Designing a minibinder against a ferritin/DPS domain protein

The binder covered a mostly helical surface of a ferritin/DPS domain-containing protein from Alphaproteobacteria, where charged and polar side chains lie among hydrophobic ones. The binder itself had 79 residues and met this surface with two helices.

Target sequence: MQYTHNTLSENTRGQSVELLNRHLAAAVDLHAQVKQAHWNVRGSSFSAVHEMFDNAAIEVGTYADLMAERAAALGGTAYGSVHVAAERSFLVPYPLGVAEARQHIFALSQAFSAFGQSAREAIGLSTSHGDPVTADLFTQVTRGMDRQLWLIESHEARS

Starting binder: MPSRRERLVRELRESVERRRAQKAQDVGPYNEVARELAEAGDDEERRSSLSKLLALVKAWVAADEQQIANLERAIREES

Modelled complex:
Amino acid sequence: MQYTHNTLSENTRGQSVELLNRHLAAAVDLHAQVKQAHWNVRGSSFSAVHEMFDNAAIEVGTYADLMAERAAALGGTAYGSVHVAAERSFLVPYPLGVAEARQHIFALSQAFSAFGQSAREAIGLSTSHGDPVTADLFTQVTRGMDRQLWLIESHEARS
Amino acid sequence: MPSRRERLVRELRESVERRRAQKAQDVGPYNEVARELAEAGDDEERRSSLSKLLALVKAWVAADEQQIANLERAIREES
């Protein structure tokens, strides 16, 4: 049988690069939202929540790097500057005037849930347009977002 | 110089290896969470949290299996 899709076409790579850049913009935004929470959290569980937010920010940064590097490897340009993220992120803006740990936890839970849902859909999209390597990357990202959401929600229940 | 096809196959193999390693690593956490859930007693918040984590680990194993199958198929098609 003749192989018809042995290599990634320019169209497939273009679709993956667009998908990766969409999530890169949101990851830069999410990282900033987590750092905002990290810097401003107060309350009775401060030490544990402060460390949890720090670890979450590190993990989000790791996924931003993975997505940017994949976009470049596919022959695209990674667009992850702060101004691009501000314009293109699909996340809801982080609320102003948040002081209590519970409010920070709630806001971040919503952000991680939205990001994780989009990353999960990206697995299917990457698979459908014929880029299983990018689908595998989004599998890893989705797993990480699910774990971070679980950690964050666990502290909401205890605070 | 490796061809475009050779680079693609290398990426596919690296992804297979990563997914297989992740799947193999999930057995320990699954068993640990299941044990902690059995030991949680009357702590309903902890039981609920651990039940969610157990469900996530099961879903991750299923996703790992699906991605391994997709990647291995892509390798065969390139060979």

Every structure and outcome here was computed, and none was measured in a laboratory. Each variant was made from the working design, the best so far, and compared with it. All mutations were in the binder.

1. Q67M replaced a helix 2 glutamine that rested against target T139. For this variant, the predicted affinity improved. Methionine lay against target A135 and D136, while binder S15 gained a hydrogen bond to D136 and binder L8 lost contact with target T7. A flexible, nonpolar chain probably suited the small alanine patch better than an amide. Q67M entered the working design.

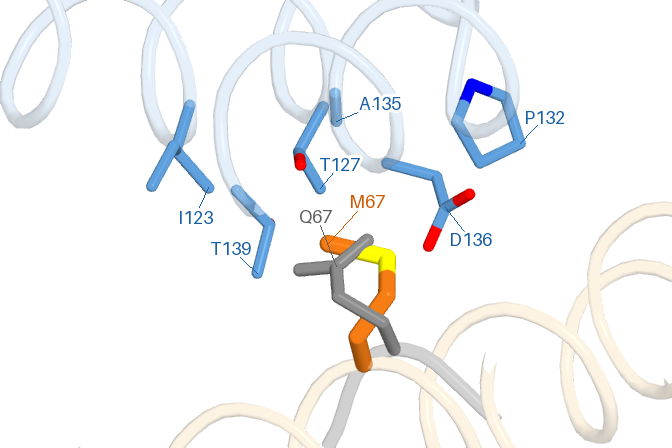
Q67M near target A135, D136 and T139, with the old side chain gray, the new one orange and target residues blue. Each close-up shows one of several predicted models, with close polar atoms joined by dashes; the text goes by what most predictions agree on, which may be fewer bonds.

2. W60D and M67V changed two helix 2 residues: the tryptophan lay across target R143, D146 and R147, and the methionine against A135 and D136. Modelled recognition of the target deteriorated sharply, and no reliable bound arrangement emerged. Both replacements were smaller, and aspartate may have been repelled by target D146, but their effects could not be separated.

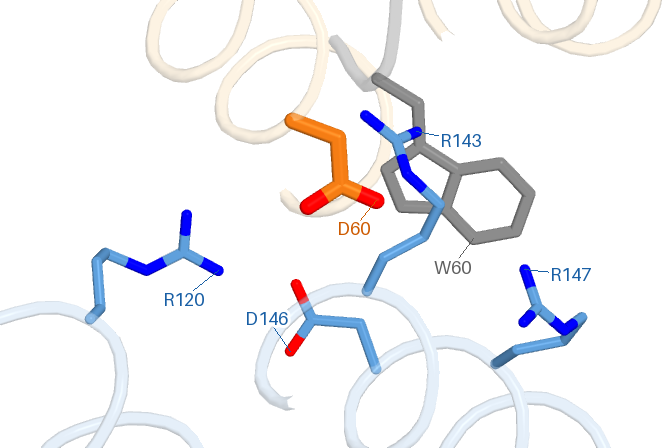
W60D beside target R143, D146 and R147.

3. L8T and Q22D altered helix 1, where the leucine grazed target T7 and L8 and the glutamine leaned on target R143. The pair left a much weaker predicted binder. Binder T8 hydrogen-bonded to target T7, and binder D22 kept contact with R143, adding a backbone hydrogen bond. Binder R18 and W60 gained polar contacts too, but binder R19 lost its hydrogen bonds to target Q140 and the D136 backbone. Those losses may have outweighed the gains.

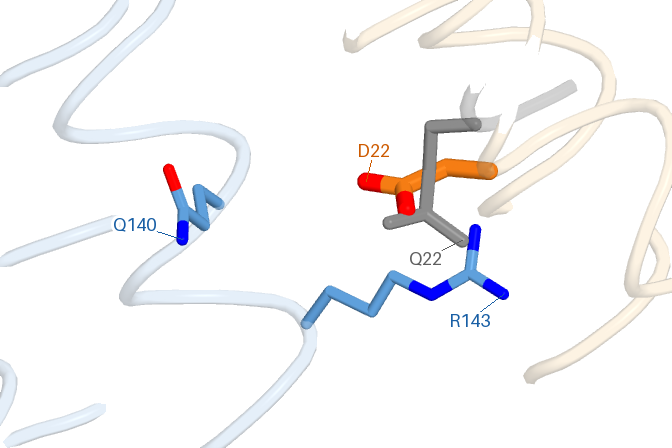
Q22D beside target Q140 and R143.

4. E11Y replaced a helix 1 glutamate that formed a salt bridge with target R70, hydrogen-bonded to N6 and touched V133. The computed affinity declined steeply, and the binder could not be placed with confidence. Tyrosine is bulkier and uncharged, so losing the pairing with R70 was a likely cause.

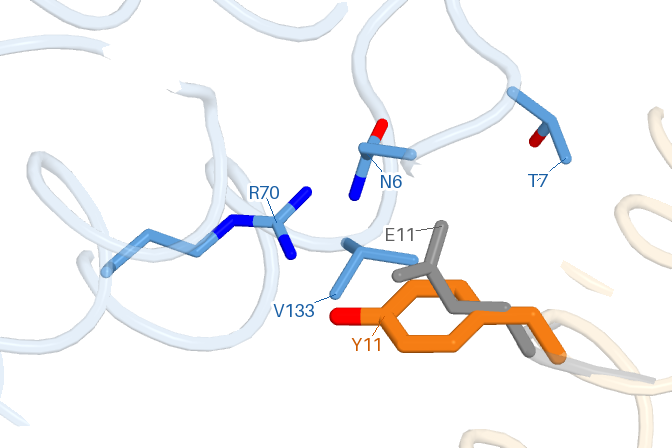
E11Y laid onto the earlier design's pose, near target N6, R70 and V133.

5. E45Y changed a helix 2 glutamate that only brushed target R158. Predicted recognition continued essentially unaltered. The ring settled against target A157; binder L8 regained target T7, and binder S15 lost its hydrogen bond to target D136. This peripheral contact apparently added little, and E45 stayed.

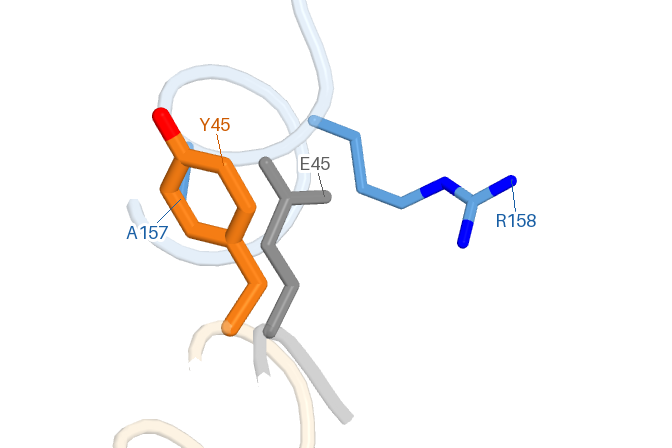
E45Y beside target A157 and R158.

6. L12W and M67Y put aromatic rings in place of a helix 1 leucine that skimmed target P132 and V133 and the methionine against A135 and D136. Swapping them in gave a far weaker binder in the prediction, with no dependable placement. Either ring, or both, may have crowded this stretch of the target.

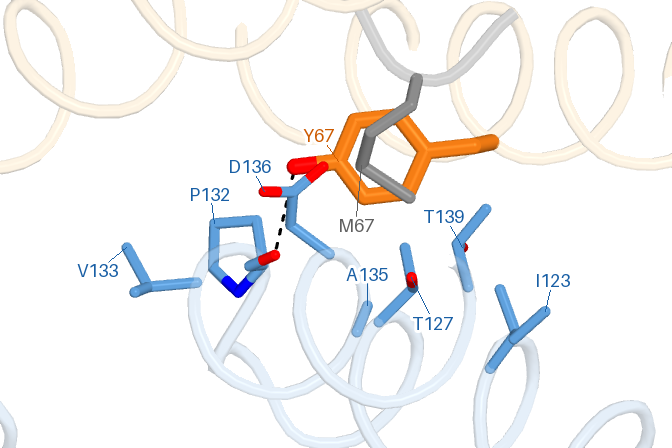
M67Y near target P132, A135 and D136.

7. E32Q in helix 1 and N70I in helix 2 changed residues with no steady hold on the target. For this variant, the modelled affinity rose. Binder Q32 still made no lasting contact, whereas binder I70 rested on target T127; binder S15 lost its hydrogen bond to target D136. Nonpolar contact with the threonine was a plausible source of the gain, although neither mutation was tested alone. Both joined the working design.

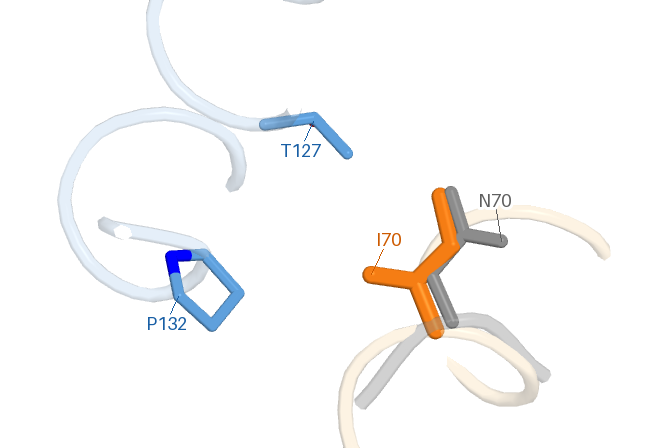
N70I beside target T127 and P132.

8. Q22W and D26E changed two helix 1 partners of target R143, the glutamine pressed against it and the aspartate salt-bridged to it. Predicted recognition deteriorated severely, and no trustworthy complex formed in the model. Glutamate preserved the charge, so the bulky tryptophan was the likelier problem, though this variant alone could not show that.

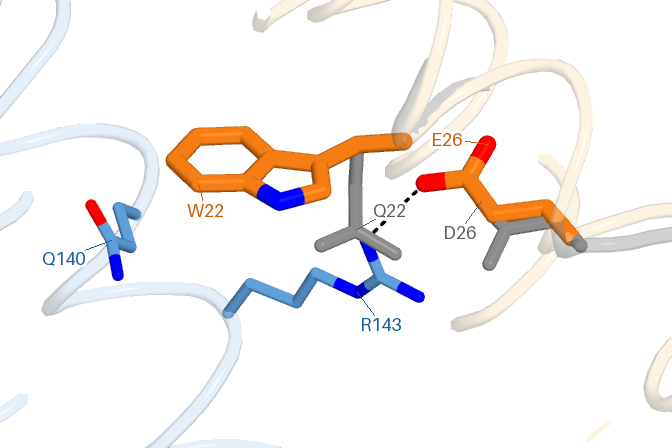
Q22W and D26E beside target Q140 and R143.

9. S15D and R18L altered helix 1 beside target D136, which the serine lay against and the arginine barely reached. The result was a much weaker computed binder, whose position remained uncertain. Adding a negative charge and removing a positive one next to an aspartate probably made that region repulsive.

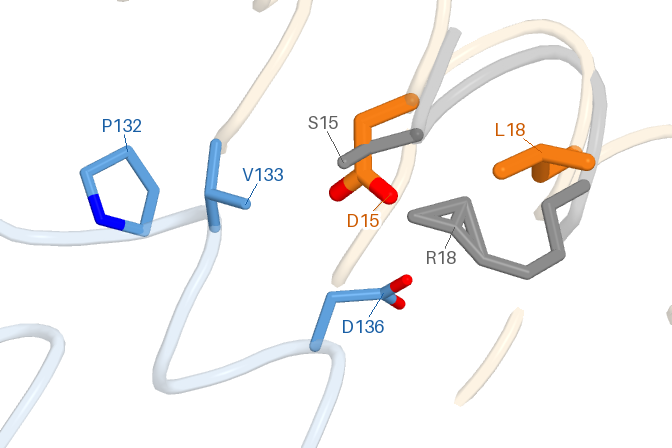
S15D and R18L near target P132, V133 and D136.

10. E45R reversed the charge of the glutamate that lightly touched target A157 and R158. The predicted affinity held steady. Arginine found no stable partner on the target, suggesting that charge mattered little at this edge. The working design kept E45.

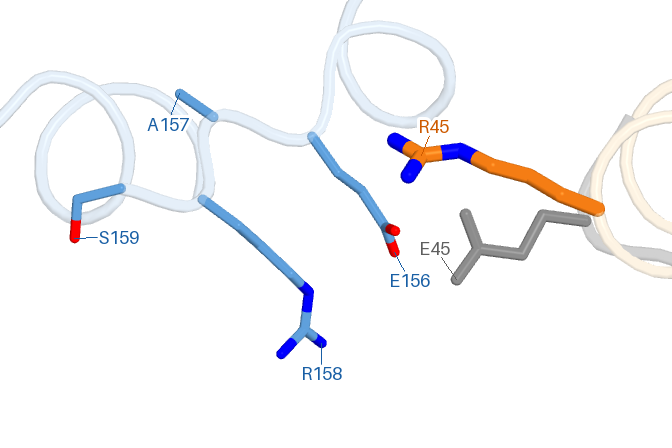
E45R near target E156, A157 and R158.

11. Q22K replaced the glutamine lying against target R143. Modelled recognition fell sharply. Lysine only grazed target Q140 and R143, while binder W60 lost its packing on target D146 and binder L71 its packing on D136. Repulsion from R143 may have contributed. Since the aspartate and tryptophan variants also fared badly, albeit with other mutations, this position seemed to favor a neutral, medium-sized side chain.

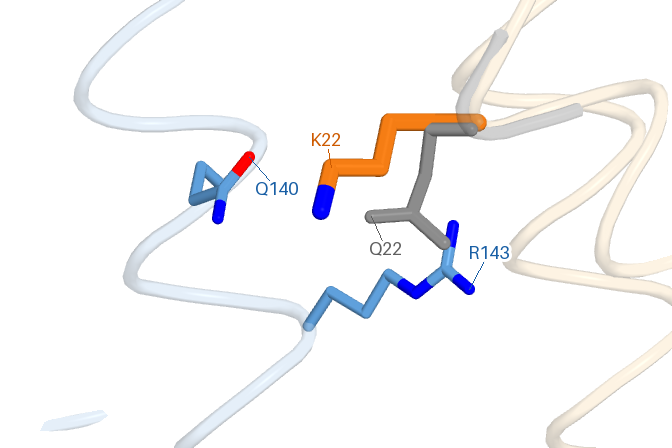
Q22K beside target Q140 and R143.

12. W60Y substituted a smaller aromatic for the tryptophan spanning target R143, D146 and R147. It left a far weaker predicted binder. Tyrosine hydrogen-bonded to the backbone at R143 and R147 but packed only on R143, and binder R19 lost contact with target T139. The broad indole surface probably mattered more than added hydrogen bonds, consistent with the earlier W60D variant.

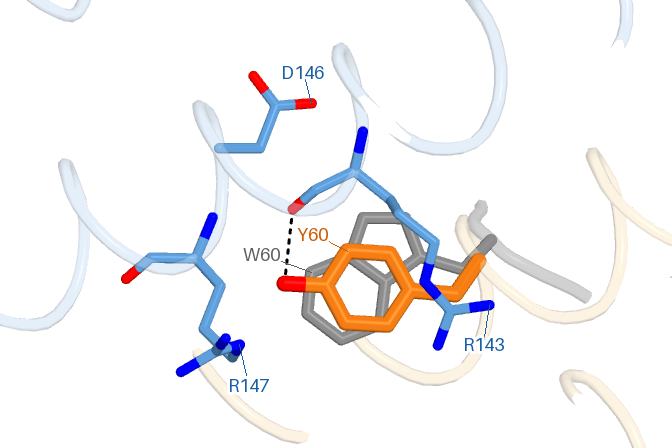
W60Y beside target R143, D146 and R147.

13. R5N and D26E changed a helix 1 arginine without steady target contact and the aspartate paired with target R143. The computed affinity stayed about the same. Binder N5 just reached target T7, and binder E26 retained the salt bridge. Either acid apparently served here, which strengthened the case against Q22W in variant 8. Neither mutation was kept.

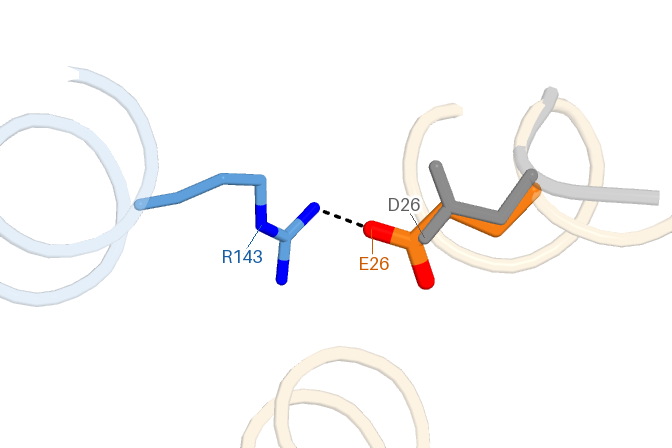
D26E beside target R143.

14. R19A and I70S shortened side chains in both helices. The arginine had a salt bridge to target D136, hydrogen bonds to its backbone and to Q140, and contact with T139; the isoleucine rested on T127. Predicted recognition deteriorated greatly, with no credible bound structure. Removing the arginine's network was probably the larger loss, but the two mutations were not separated.

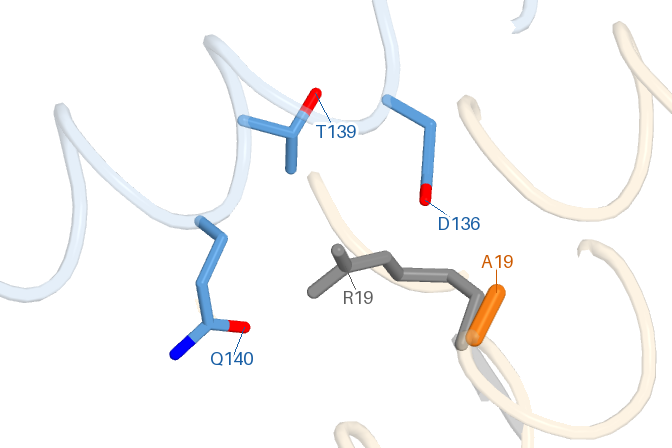
R19A laid onto the earlier design's pose, near target D136, T139 and Q140.

15. E45P placed proline where glutamate brushed target A157 and R158. The variant was an about equally good binder in the model. Proline only skimmed A157. It can disrupt helices, but was probably tolerated because this position lay near the start of helix 2 and contributed little contact. It was not carried forward.

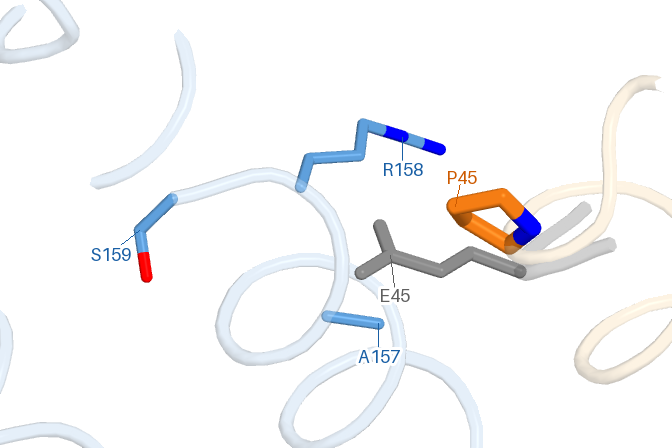
E45P near target A157, R158 and S159.

16. P29E replaced a helix 1 proline that had no steady target contact. For this variant, the predicted affinity improved. Glutamate formed salt bridges with target R143 and R147, which likely explained the gain; removing proline may also have steadied the helix. P29E entered the working design.

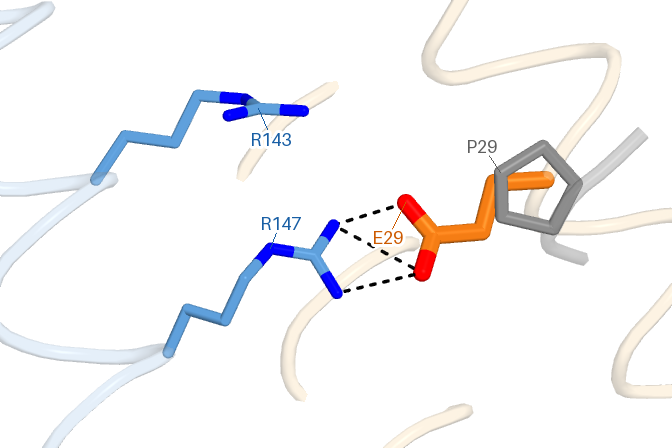
P29E beside target R143 and R147.

The best design overall carried P29E, E32Q, Q67M and N70I. Its predicted binding was far better than that of the start, and its interface was modelled with confidence.

Final binder: MPSRRERLVRELRESVERRRAQKAQDVGEYNQVARELAEAGDDEERRSSLSKLLALVKAWVAADEQMIAILERAIREES

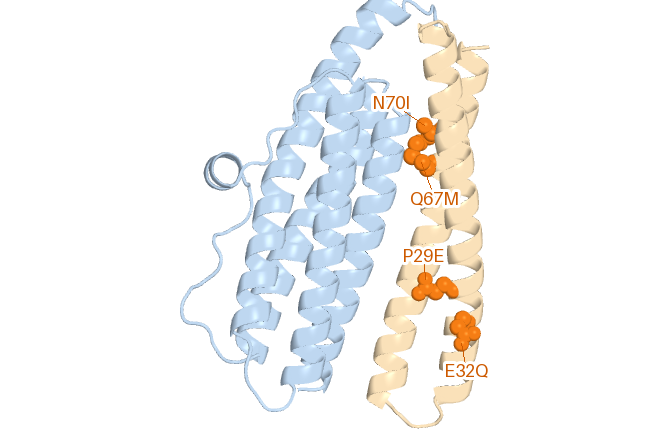
The whole final complex, with the target pale blue, the binder pale orange and side chains that differ from the start as orange spheres.

The predictions favored matching the target's charges along binder helix 1: glutamate at 11 for target R70, arginine at 19 for D136 and Q140, either acid at 26 for R143, and glutamate at 29 for R143 and R147. Binder position 22 did best as neutral glutamine, between target Q140 and R143.

On helix 2, they favored nonpolar coverage: tryptophan at 60 across target R143, D146 and R147, methionine at 67 over P132, A135 and D136, and probably isoleucine at 70 on T127. Binder S49, L53 and L56 contacted target W150, and binder L71 touched P132 and D136, although these positions were never varied. Binder position 45 tolerated very different side chains without benefit.

The predictions argued against replacing binder E11 with an aromatic, shrinking W60 or putting lysine at 22. Evidence from paired mutations also cautioned against removing binder R19, adding negative charge beside target D136, and placing bulky rings at binder positions 12, 22 or 67.